# Antibody Fv mutations at a charged surface of a PadR regulator

The site posed a problem of mixed chemistry: glutamates and arginines lay among aromatic side chains and exposed strand backbone, so a binder had to cover nonpolar surface without leaving buried polar groups unpaired. The target was a PadR family transcriptional regulator from Herbiconiux, possibly a single domain of it. All structures and outcomes were computed rather than measured, with each mutation's effect inferred from the predicted interface.

Target sequence: MEPLQRVTPPTVDVLALLLESAGPAFGLDIMKRSGRPSGTVYPILERLERQGWITSEWEEHTDTQLRRRRLYTFTPEGAAAARALLAAHPRP

Starting Fv: VH: EVQLQQSGAELVKPGASVKLSCTASGFTGNLNHIHWVKQRPEQGLEWIGRINLRSGLTKYDPKFQGKATITADTSSNAAYLQLSSLTSEDTAVYFCARGVFYLEYWGQGTLVTVSS VL: DIVLTQSPASLAVSLGQRATISCRASESLILEDINVLHWYQQKPGQPPKLLIYRASDLASGIPTRFSGSGSRTDFTLTINPVEADDVATYYCQQGVTSTLAFGGGTKLEIK

Here is the predicted structure of the unmutated complex.
Amino acid sequence: MEPLQRVTPPTVDVLALLLESAGPAFGLDIMKRSGRPSGTVYPILERLERQGWITSEWEEHTDTQLRRRRLYTFTPEGAAAARALLAAHPRP
Amino acid sequence: EVQLQQSGAELVKPGASVKLSCTASGFTGNLNHIHWVKQRPEQGLEWIGRINLRSGLTKYDPKFQGKATITADTSSNAAYLQLSSLTSEDTAVYFCARGVFYLEYWGQGTLVTVSS
Amino acid sequence: DIVLTQSPASLAVSLGQRATISCRASESLILEDINVLHWYQQKPGQPPKLLIYRASDLASGIPTRFSGSGSRTDFTLTINPVEADDVATYYCQQGVTSTLAFGGGTKLEIK
């Protein structure tokens, strides 16, 4: 797992929402709950996965025409790092 | 810099099996998905399948189910492609690539030649 | 399964001119409001190289004369101006479902 080079408010929001989820979270739900556009949230999720904070899989029975959903889950080390980061960067 | 190093060329007989390897180097263990892609001579790219190195979960194109088996060894940052019951249709270059939605890093490819 | 149809299968373009390559999908390539359609360049004897991701985002180190556009089912790769180094085969690829798929490829030549 690689540490984040910059800690931005959108990234803090995404990490907080992922931690609040009991288990896997859908990207669309993160976008809705953060109030941030997909052009902001999706690159953050991609970077977090690339850096080893989270991992993702497709929902097994997703209809490709109606709904396509990706489930995001913290890695163990990612969850620990996110809790530490949020303790240092309280949300308003 | 991340590099994907693939095993060397294989010359094999029809009916045999072969196991190809793909190892990440210059990378600190943050592999997520490794994909395998087939390219026959003078032909296009065919996605075979992928493995999530953290979960071990695999997914295959239906036409490669029964032909291809993708495995991984997370301790060595390696993925493997096993091809069974080889025929001349399996003669191709096999690439490994890293990515989730798009394939950012590609190995150099491994030529498999099936010849009697 | 999502089918990607590239056109033309091959084209010849003069140096300095514009090349336009089309990729058409049998289903929408939208995932969470993102177009999950990518473009690759493959030169003979080499692995593919990522050019464009998410329909229009330029990959690291790729010249700005490459651009992508389109949405949902209709996508375009544009090379302007075409240079001699651009002789290659170009592939589109969808990642909107758990099974990836490539287009059939478009071979670009200099005339």
């Amino acid at each position: 797992m690689e540490p984040l080079q910059r800690v931005t408010p959108p990234t803090v929001d995404v990490l907080a929402l992922l931690l609040e989820s009991a288990g896997p979270a859908f990207g669309l739900d993160i976008m809705k709950r953060s109030g941030r556009p997909s052009g902001t949230v999706y690159p953050i999720l991609e970077r977090l996965e690339r850096q080893g904070w989270i991992t993702s899989e497709w929902e097994e029975h997703t209809d490709t025409q109606l709904r396509r959903r990706r489930l995001y889950t913290f890695t163990p080390e990612g969850a620990a790092a996110a809790r530490a980061l949020l303790a240092a960067h309280p949300r308003p | 810099e991340v590099q994907l190093q693939q095993s060397g060329a294989e010359l094999v007989k029809p009916g045999a099996s072969v196991k190809l390897s793909c190892t990440a180097s210059g990378f600190t263990g943050n592999l997520n998905h490794i994909h395998w892609v087939k390219q026959r001579p003078e032909q296009g790219l065919e996605w075979i399948g992928r493995i999530n190195l953290r979960s071990g979960l695999t997914k295959y194109d239906p036409k490669f189910q029964g032909k291809a088996t993708i495995t991984a060894d997370t301790s060595s940052n390696a993925a493997y492609l096993q091809l069974s019951s080889l025929t001349s249709e399996d003669t191709a270059v096999y690439f490994c690539a890293r990515g989730v939605f798009y394939l950012e890093y590609w190995g150099q490819g491994t030529l498999v030649t099936v010849s009697s | 399964d999502i089918v990607l149809t590239q056109s033309p299968a091959s084209l010849a373009v003069s140096l300095g001119q514009r090349a336009t390559i089309s990729c058409r999908a049998s289903e929408s390539l939208i995932l969470e409001d993102i177009n999950v359609l990518h473009w690759y360049q493959q030169k003979p004897g080499q692995p593919p190289k990522l050019l464009i991701y998410r329909a229009s985002d330029l990959a690291s180190g790729i010249p700005t004369r490459f651009s992508g556009s389109g949405s949902r089912t209709d996508f375009t790769l544009t090379i302007n101006p075409v240079e001699a180094d651009d002789v290659a085969t170009y592939y589109c690829q969808q990642g909107v479902t758990s099974t990836l798929a490539f287009g059939g490829g478009t071979k670009l030549e200099i005339k």

Numbering was sequential along each chain, and binder residues are marked heavy or light. Each trial was built on, and compared with, the reference, the most favorable design up to that point.

## Trial 1: light T97N

Binding of the light T97N variant was predicted to fall far below that of the reference. Light Thr97, in CDR-L3, had only grazed target Trp58 and Arg68, and the mutant could not be placed reliably. Such faint contacts did not explain the loss.

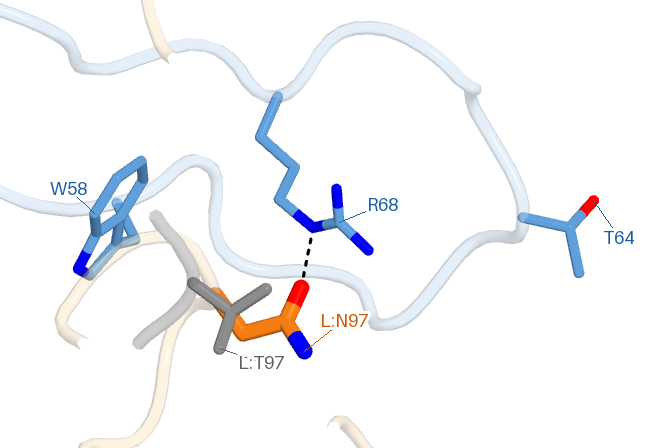
Light T97N near target Trp58, Thr64 and Arg68, with the old side chain gray, the new one orange and target residues blue. In every panel, a dashed line is a polar contact in that particular model; the text counts only contacts that most of the models share.

## Trial 2: light S98F

For light S98F, predicted binding deteriorated sharply. Light Ser98, in CDR-L3, had rested against target Trp58, whereas the mutant gave no dependable complex. A phenyl ring may have been hard to accommodate there.

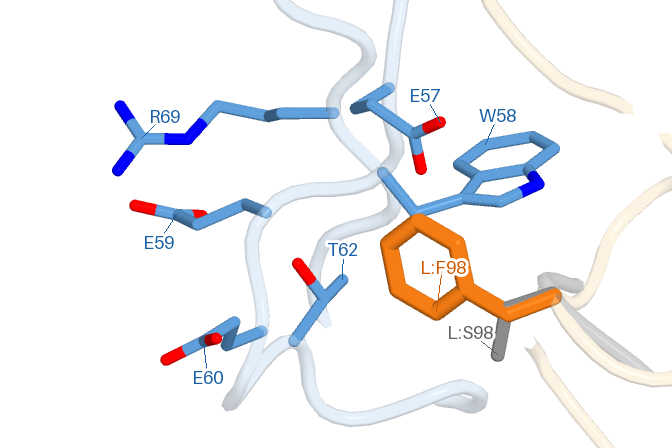
Light S98F laid onto the earlier pose, near target Glu57, Trp58, Glu59 and Glu60.

## Trial 3: heavy N30T/L57F/V100T

Heavy N30T/L57F/V100T looked like an improvement in the prediction and became the reference. In CDR-H2, heavy Phe57 extended the leucine's contact with target Glu57 to Glu60, which also gained a salt bridge from heavy Lys59. Heavy Thr100, in CDR-H3, touched target Glu49 more lightly than valine had, and heavy Thr30 lost the asparagine's marginal contacts. The broader ring plausibly helped, but no mutation was isolated.

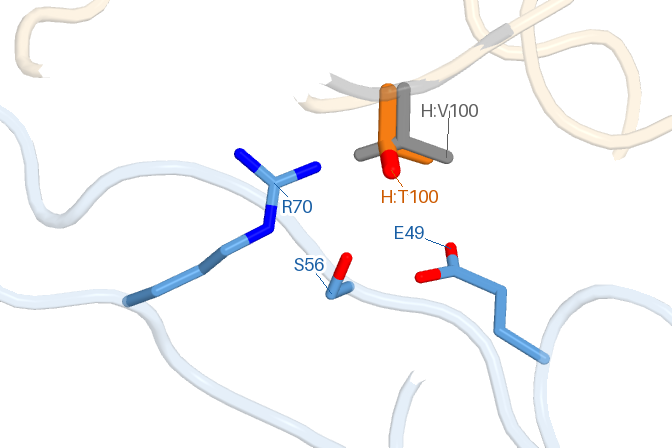
Heavy V100T near target Glu49, Ser56 and Arg70.

## Trial 4: heavy F57Y, light R54Q

For heavy F57Y with light R54Q, the predicted result was a large loss. Heavy Phe57 had covered target Glu57 and Glu60, and light Arg54, in CDR-L2, had formed a salt bridge with target Glu46. The variant had no reliable placement. Removing that charge pair was a plausible cause, although the added hydroxyl could not be excluded.

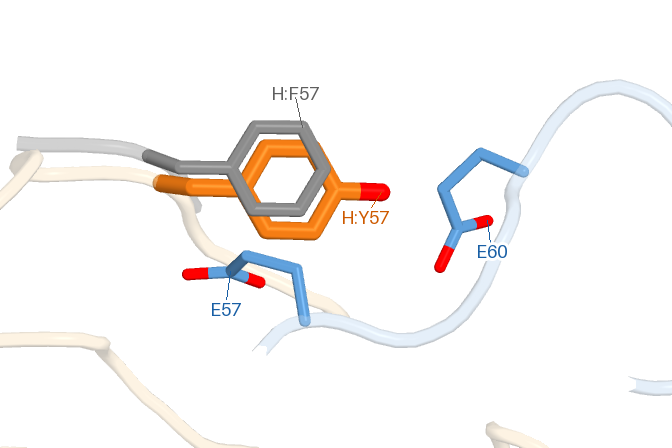
Heavy F57Y near target Glu57 and Glu60.

## Trial 5: light I34L/V36R

With light I34L/V36R, modelled binding improved, and both CDR-L1 mutations were carried forward. Light Val36 had made no lasting contact, whereas arginine formed a salt bridge with target Glu46. Light Leu34 lay against target Tyr42 and Pro43, where isoleucine had met Ser38 and Tyr42. Hydrogen bonds appeared from heavy His33 to target Glu49 and from light Glu32 to target Tyr72, while the heavy Lys59 bridge disappeared. Another positive charge probably suited this acidic helix face, though its share of the gain was unresolved.

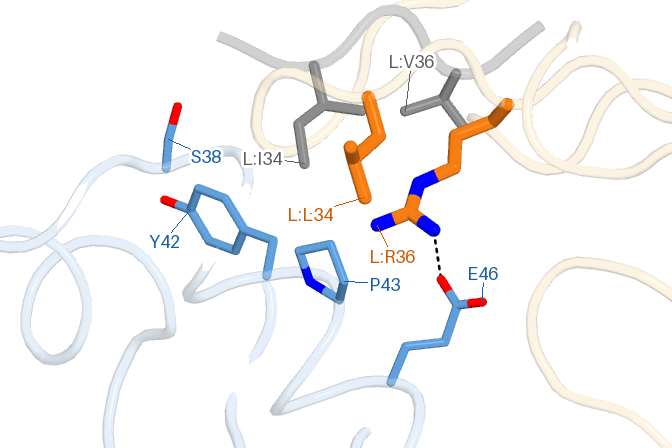
Light I34L/V36R near target Ser38, Tyr42, Pro43 and Glu46.

## Trial 6: heavy Y102K, light S98Y

Heavy Y102K with light S98Y appeared to be a large step backward in predicted binding. Heavy Tyr102, in CDR-H3, had hydrogen-bonded to target Glu46, and light Ser98 had adjoined target Trp58. The Fv adopted a different pose, with heavy Lys102 brushing target Glu60 and light Tyr98 meeting target Ser21, Ala25 and Asp29. Either mutation could have disrupted the original arrangement.

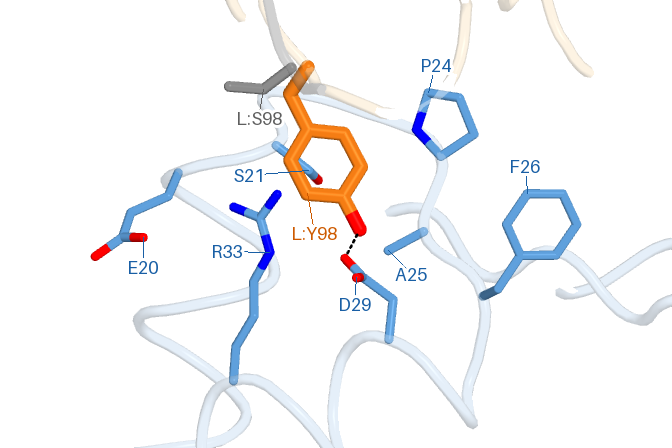
Light S98Y, with the old binder laid onto the new pose, near target Ser21, Ala25 and Asp29.

## Trial 7: heavy N32P/R54K

Binding of heavy N32P/R54K was computed to be far poorer than that of the reference. Heavy Asn32, in CDR-H1, had hydrogen-bonded to the backbone of target Glu49 and Ile54. Proline, which has no such donor, merely skimmed target Thr55. In CDR-H2, heavy Lys54 lost the arginine's salt bridge to target Glu77 and most of its contact with Thr75. Several neighboring hydrogen bonds also vanished, suggesting a wider disturbance.

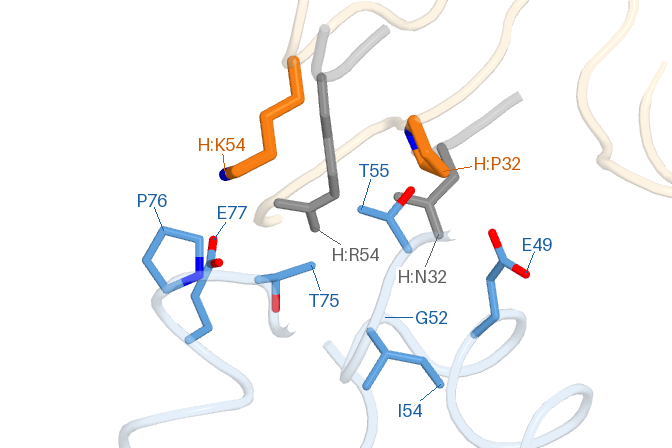
Heavy N32P/R54K near target Glu49, Ile54, Thr55, Thr75 and Glu77.

## Trial 8: heavy G29I, light L31G/R36Y

For heavy G29I with light L31G/R36Y, predicted binding declined. Light Gly31, in CDR-L1, kept little of the leucine's contact with target Trp58, and light Tyr36 met that tryptophan instead of pairing with target Glu46. Heavy Ile29 lost the glycine's faint contact with target Met1. The pose shifted, perhaps because nonpolar cover and a charge pair were removed together.

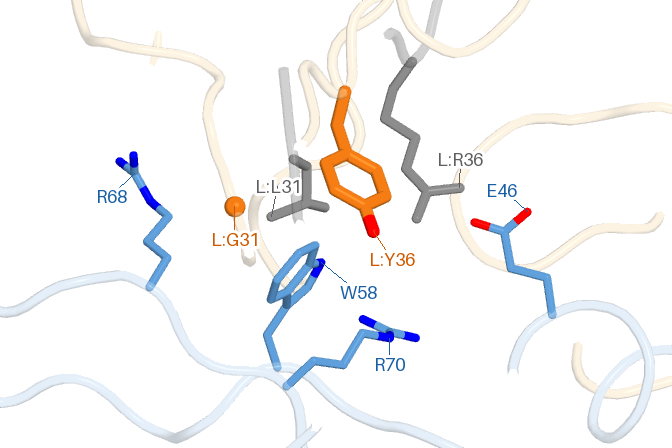
Light L31G/R36Y near target Glu46, Trp58, Arg68 and Arg70.

## Trial 9: light S98V

Light S98V looked like a setback in the model. Valine kept the serine's contact with target Trp58 and also reached Arg68. However, heavy Arg50 lost its salt bridge to target Glu57 and approached the like-charged target Arg70. Even modest added bulk may therefore have unsettled nearby charge pairing.

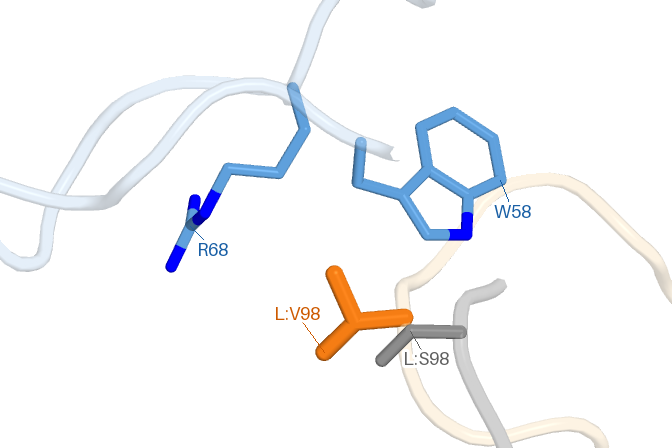
Light S98V near target Trp58 and Arg68.

## Trial 10: light G95S

For light G95S, the predicted result was a gain, and the variant became the reference. Light Gly95, in CDR-L3, had made no persistent contact, and serine only grazed target Trp58, while light Leu31 gained contact with target Arg70. The benefit may have been indirect, since serine restricts a loop's backbone more than glycine does.

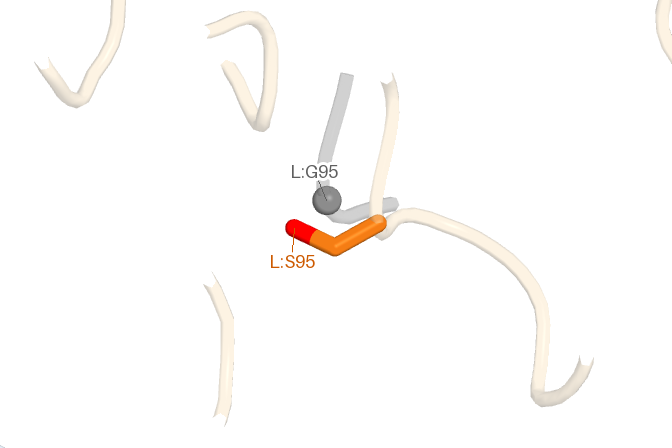
Light G95S, with no target residue close enough to be drawn.

## Trial 11: heavy F57L, light R36L/T97N

With heavy F57L and light R36L/T97N, binding was predicted to weaken. Heavy Leu57 retained target Glu57 but not Glu60, and light Leu36 could not replace the salt bridge to target Glu46. Light Asn97 gave up the threonine's contact with target Arg68. Heavy Thr100 also lost a hydrogen bond that it had by then formed with target Glu49. The loss could not be assigned to one mutation.

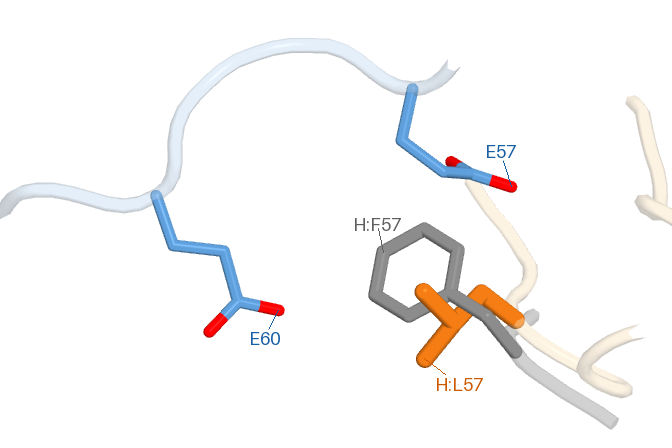
Heavy F57L near target Glu57 and Glu60.

## Trial 12: heavy F57L, light T97Y

Heavy F57L with light T97Y seemed a step backward in modelled binding. Heavy Leu57 again fell short of target Glu60, and light Tyr97 only brushed target Trp58 and Arg68, where threonine had sat against the arginine. Salt bridges from light Glu27 to target Arg68 and from heavy Arg50 to target Glu57 were lost. The compact threonine may have fitted better beside this target loop.

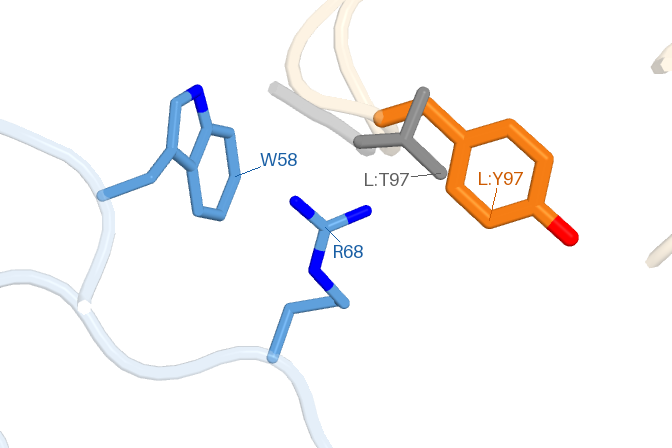
Light T97Y near target Trp58 and Arg68.

## Trial 13: heavy R54G/F57L

Predicted binding of heavy R54G/F57L was roughly at parity with the reference, which was retained. Heavy Gly54 abandoned target Thr75 and Glu77, heavy Leu57 lost target Glu60, and the heavy Arg50 bridge opened. These contacts thus seemed dispensable here. By inference, heavy N32P and light T97Y became the likelier causes of the losses in trials 7 and 12, respectively.

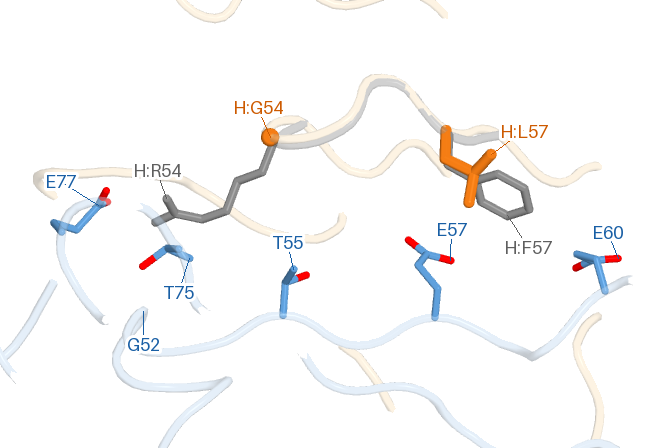
Heavy R54G/F57L near target Glu57, Glu60, Thr75 and Glu77.

## Trial 14: heavy N32D, light V96L/T97Y

For heavy N32D with light V96L/T97Y, computed binding deteriorated greatly. Heavy Asp32 replaced the asparagine's hydrogen bonds to the target backbone with a negative charge near target Glu49. Light Leu96 and Tyr97 only skimmed target Trp58 and no longer reached Arg68. Hydrogen bonds from heavy Thr100 and Tyr102 to the target helix also disappeared. Repulsion and the missing donor probably contributed, though neither was tested alone.

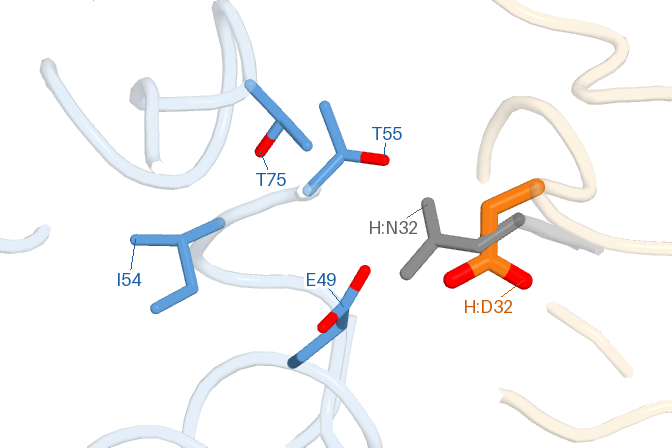
Heavy N32D near target Glu49, Ile54, Thr55 and Thr75.

## Trial 15: light S98F

On the current reference, light S98F looked like a loss in predicted binding. Phenylalanine touched target Trp58, as serine had, but light Leu31 and Glu32 both lost contact with target Arg70. As with valine, the larger side chain seemed to disturb its neighbors.

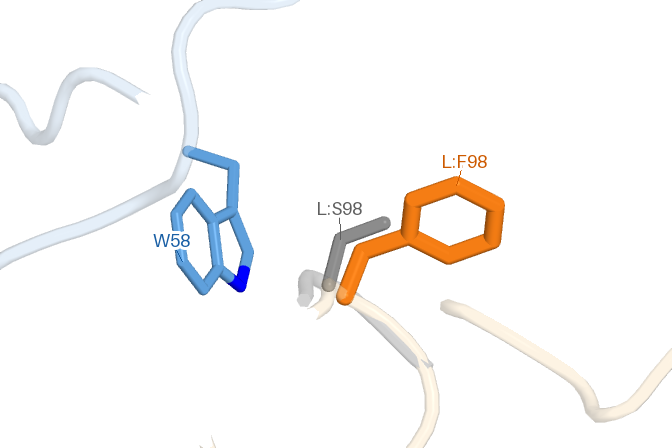
Light S98F near target Trp58.

## The resulting design

The best design, from trial 10, carried heavy N30T/L57F/V100T and light I34L/V36R/G95S. It was predicted to bind far better than the starting Fv, with moderate confidence in the modelled interface.

Final Fv: VH: EVQLQQSGAELVKPGASVKLSCTASGFTGTLNHIHWVKQRPEQGLEWIGRINLRSGFTKYDPKFQGKATITADTSSNAAYLQLSSLTSEDTAVYFCARGTFYLEYWGQGTLVTVSS VL: DIVLTQSPASLAVSLGQRATISCRASESLILEDLNRLHWYQQKPGQPPKLLIYRASDLASGIPTRFSGSGSRTDFTLTINPVEADDVATYYCQQSVTSTLAFGGGTKLEIK

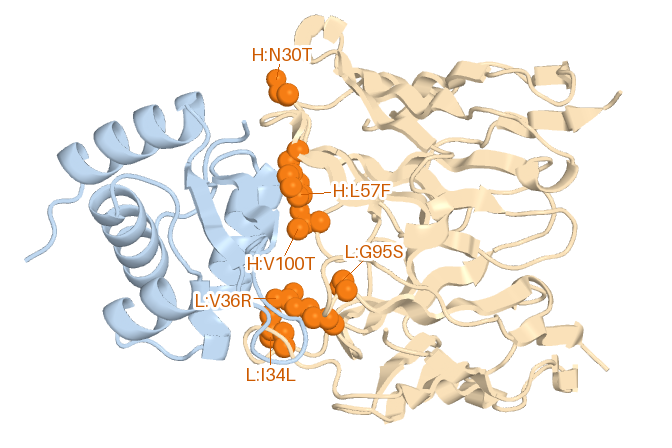
The whole final complex, with the target pale blue, the binder pale orange and side chains differing from the start as orange spheres.

## What the predictions favored

Along the target helix, the predictions favored positive charges and hydrogen-bond donors: light Arg36, light Arg54 and heavy Tyr102 at Glu46, and heavy His33 and Thr100 at Glu49. A neutral amide at heavy 32 suited the backbone of target Glu49 and Ile54, while heavy His33 and Asn52 bonded to the adjoining strand. The basic target residues Arg50 and Arg68 paired with heavy Glu104 and light Glu27.

Leucines at light 31 and 34 supplied nonpolar cover for target Trp58 and Pro43, respectively, and heavy Phe101 lay against target Arg70. CDR-L3 fared best with small hydroxyl-bearing residues at light 95, 97 and 98. Heavy Arg54 and Phe57 appeared more negotiable.

The predictions disfavored added bulk at light 98 and, mostly on evidence from combined mutations, replacement of light Thr97, proline or aspartate at heavy 32, and removal of the partners of target Glu46.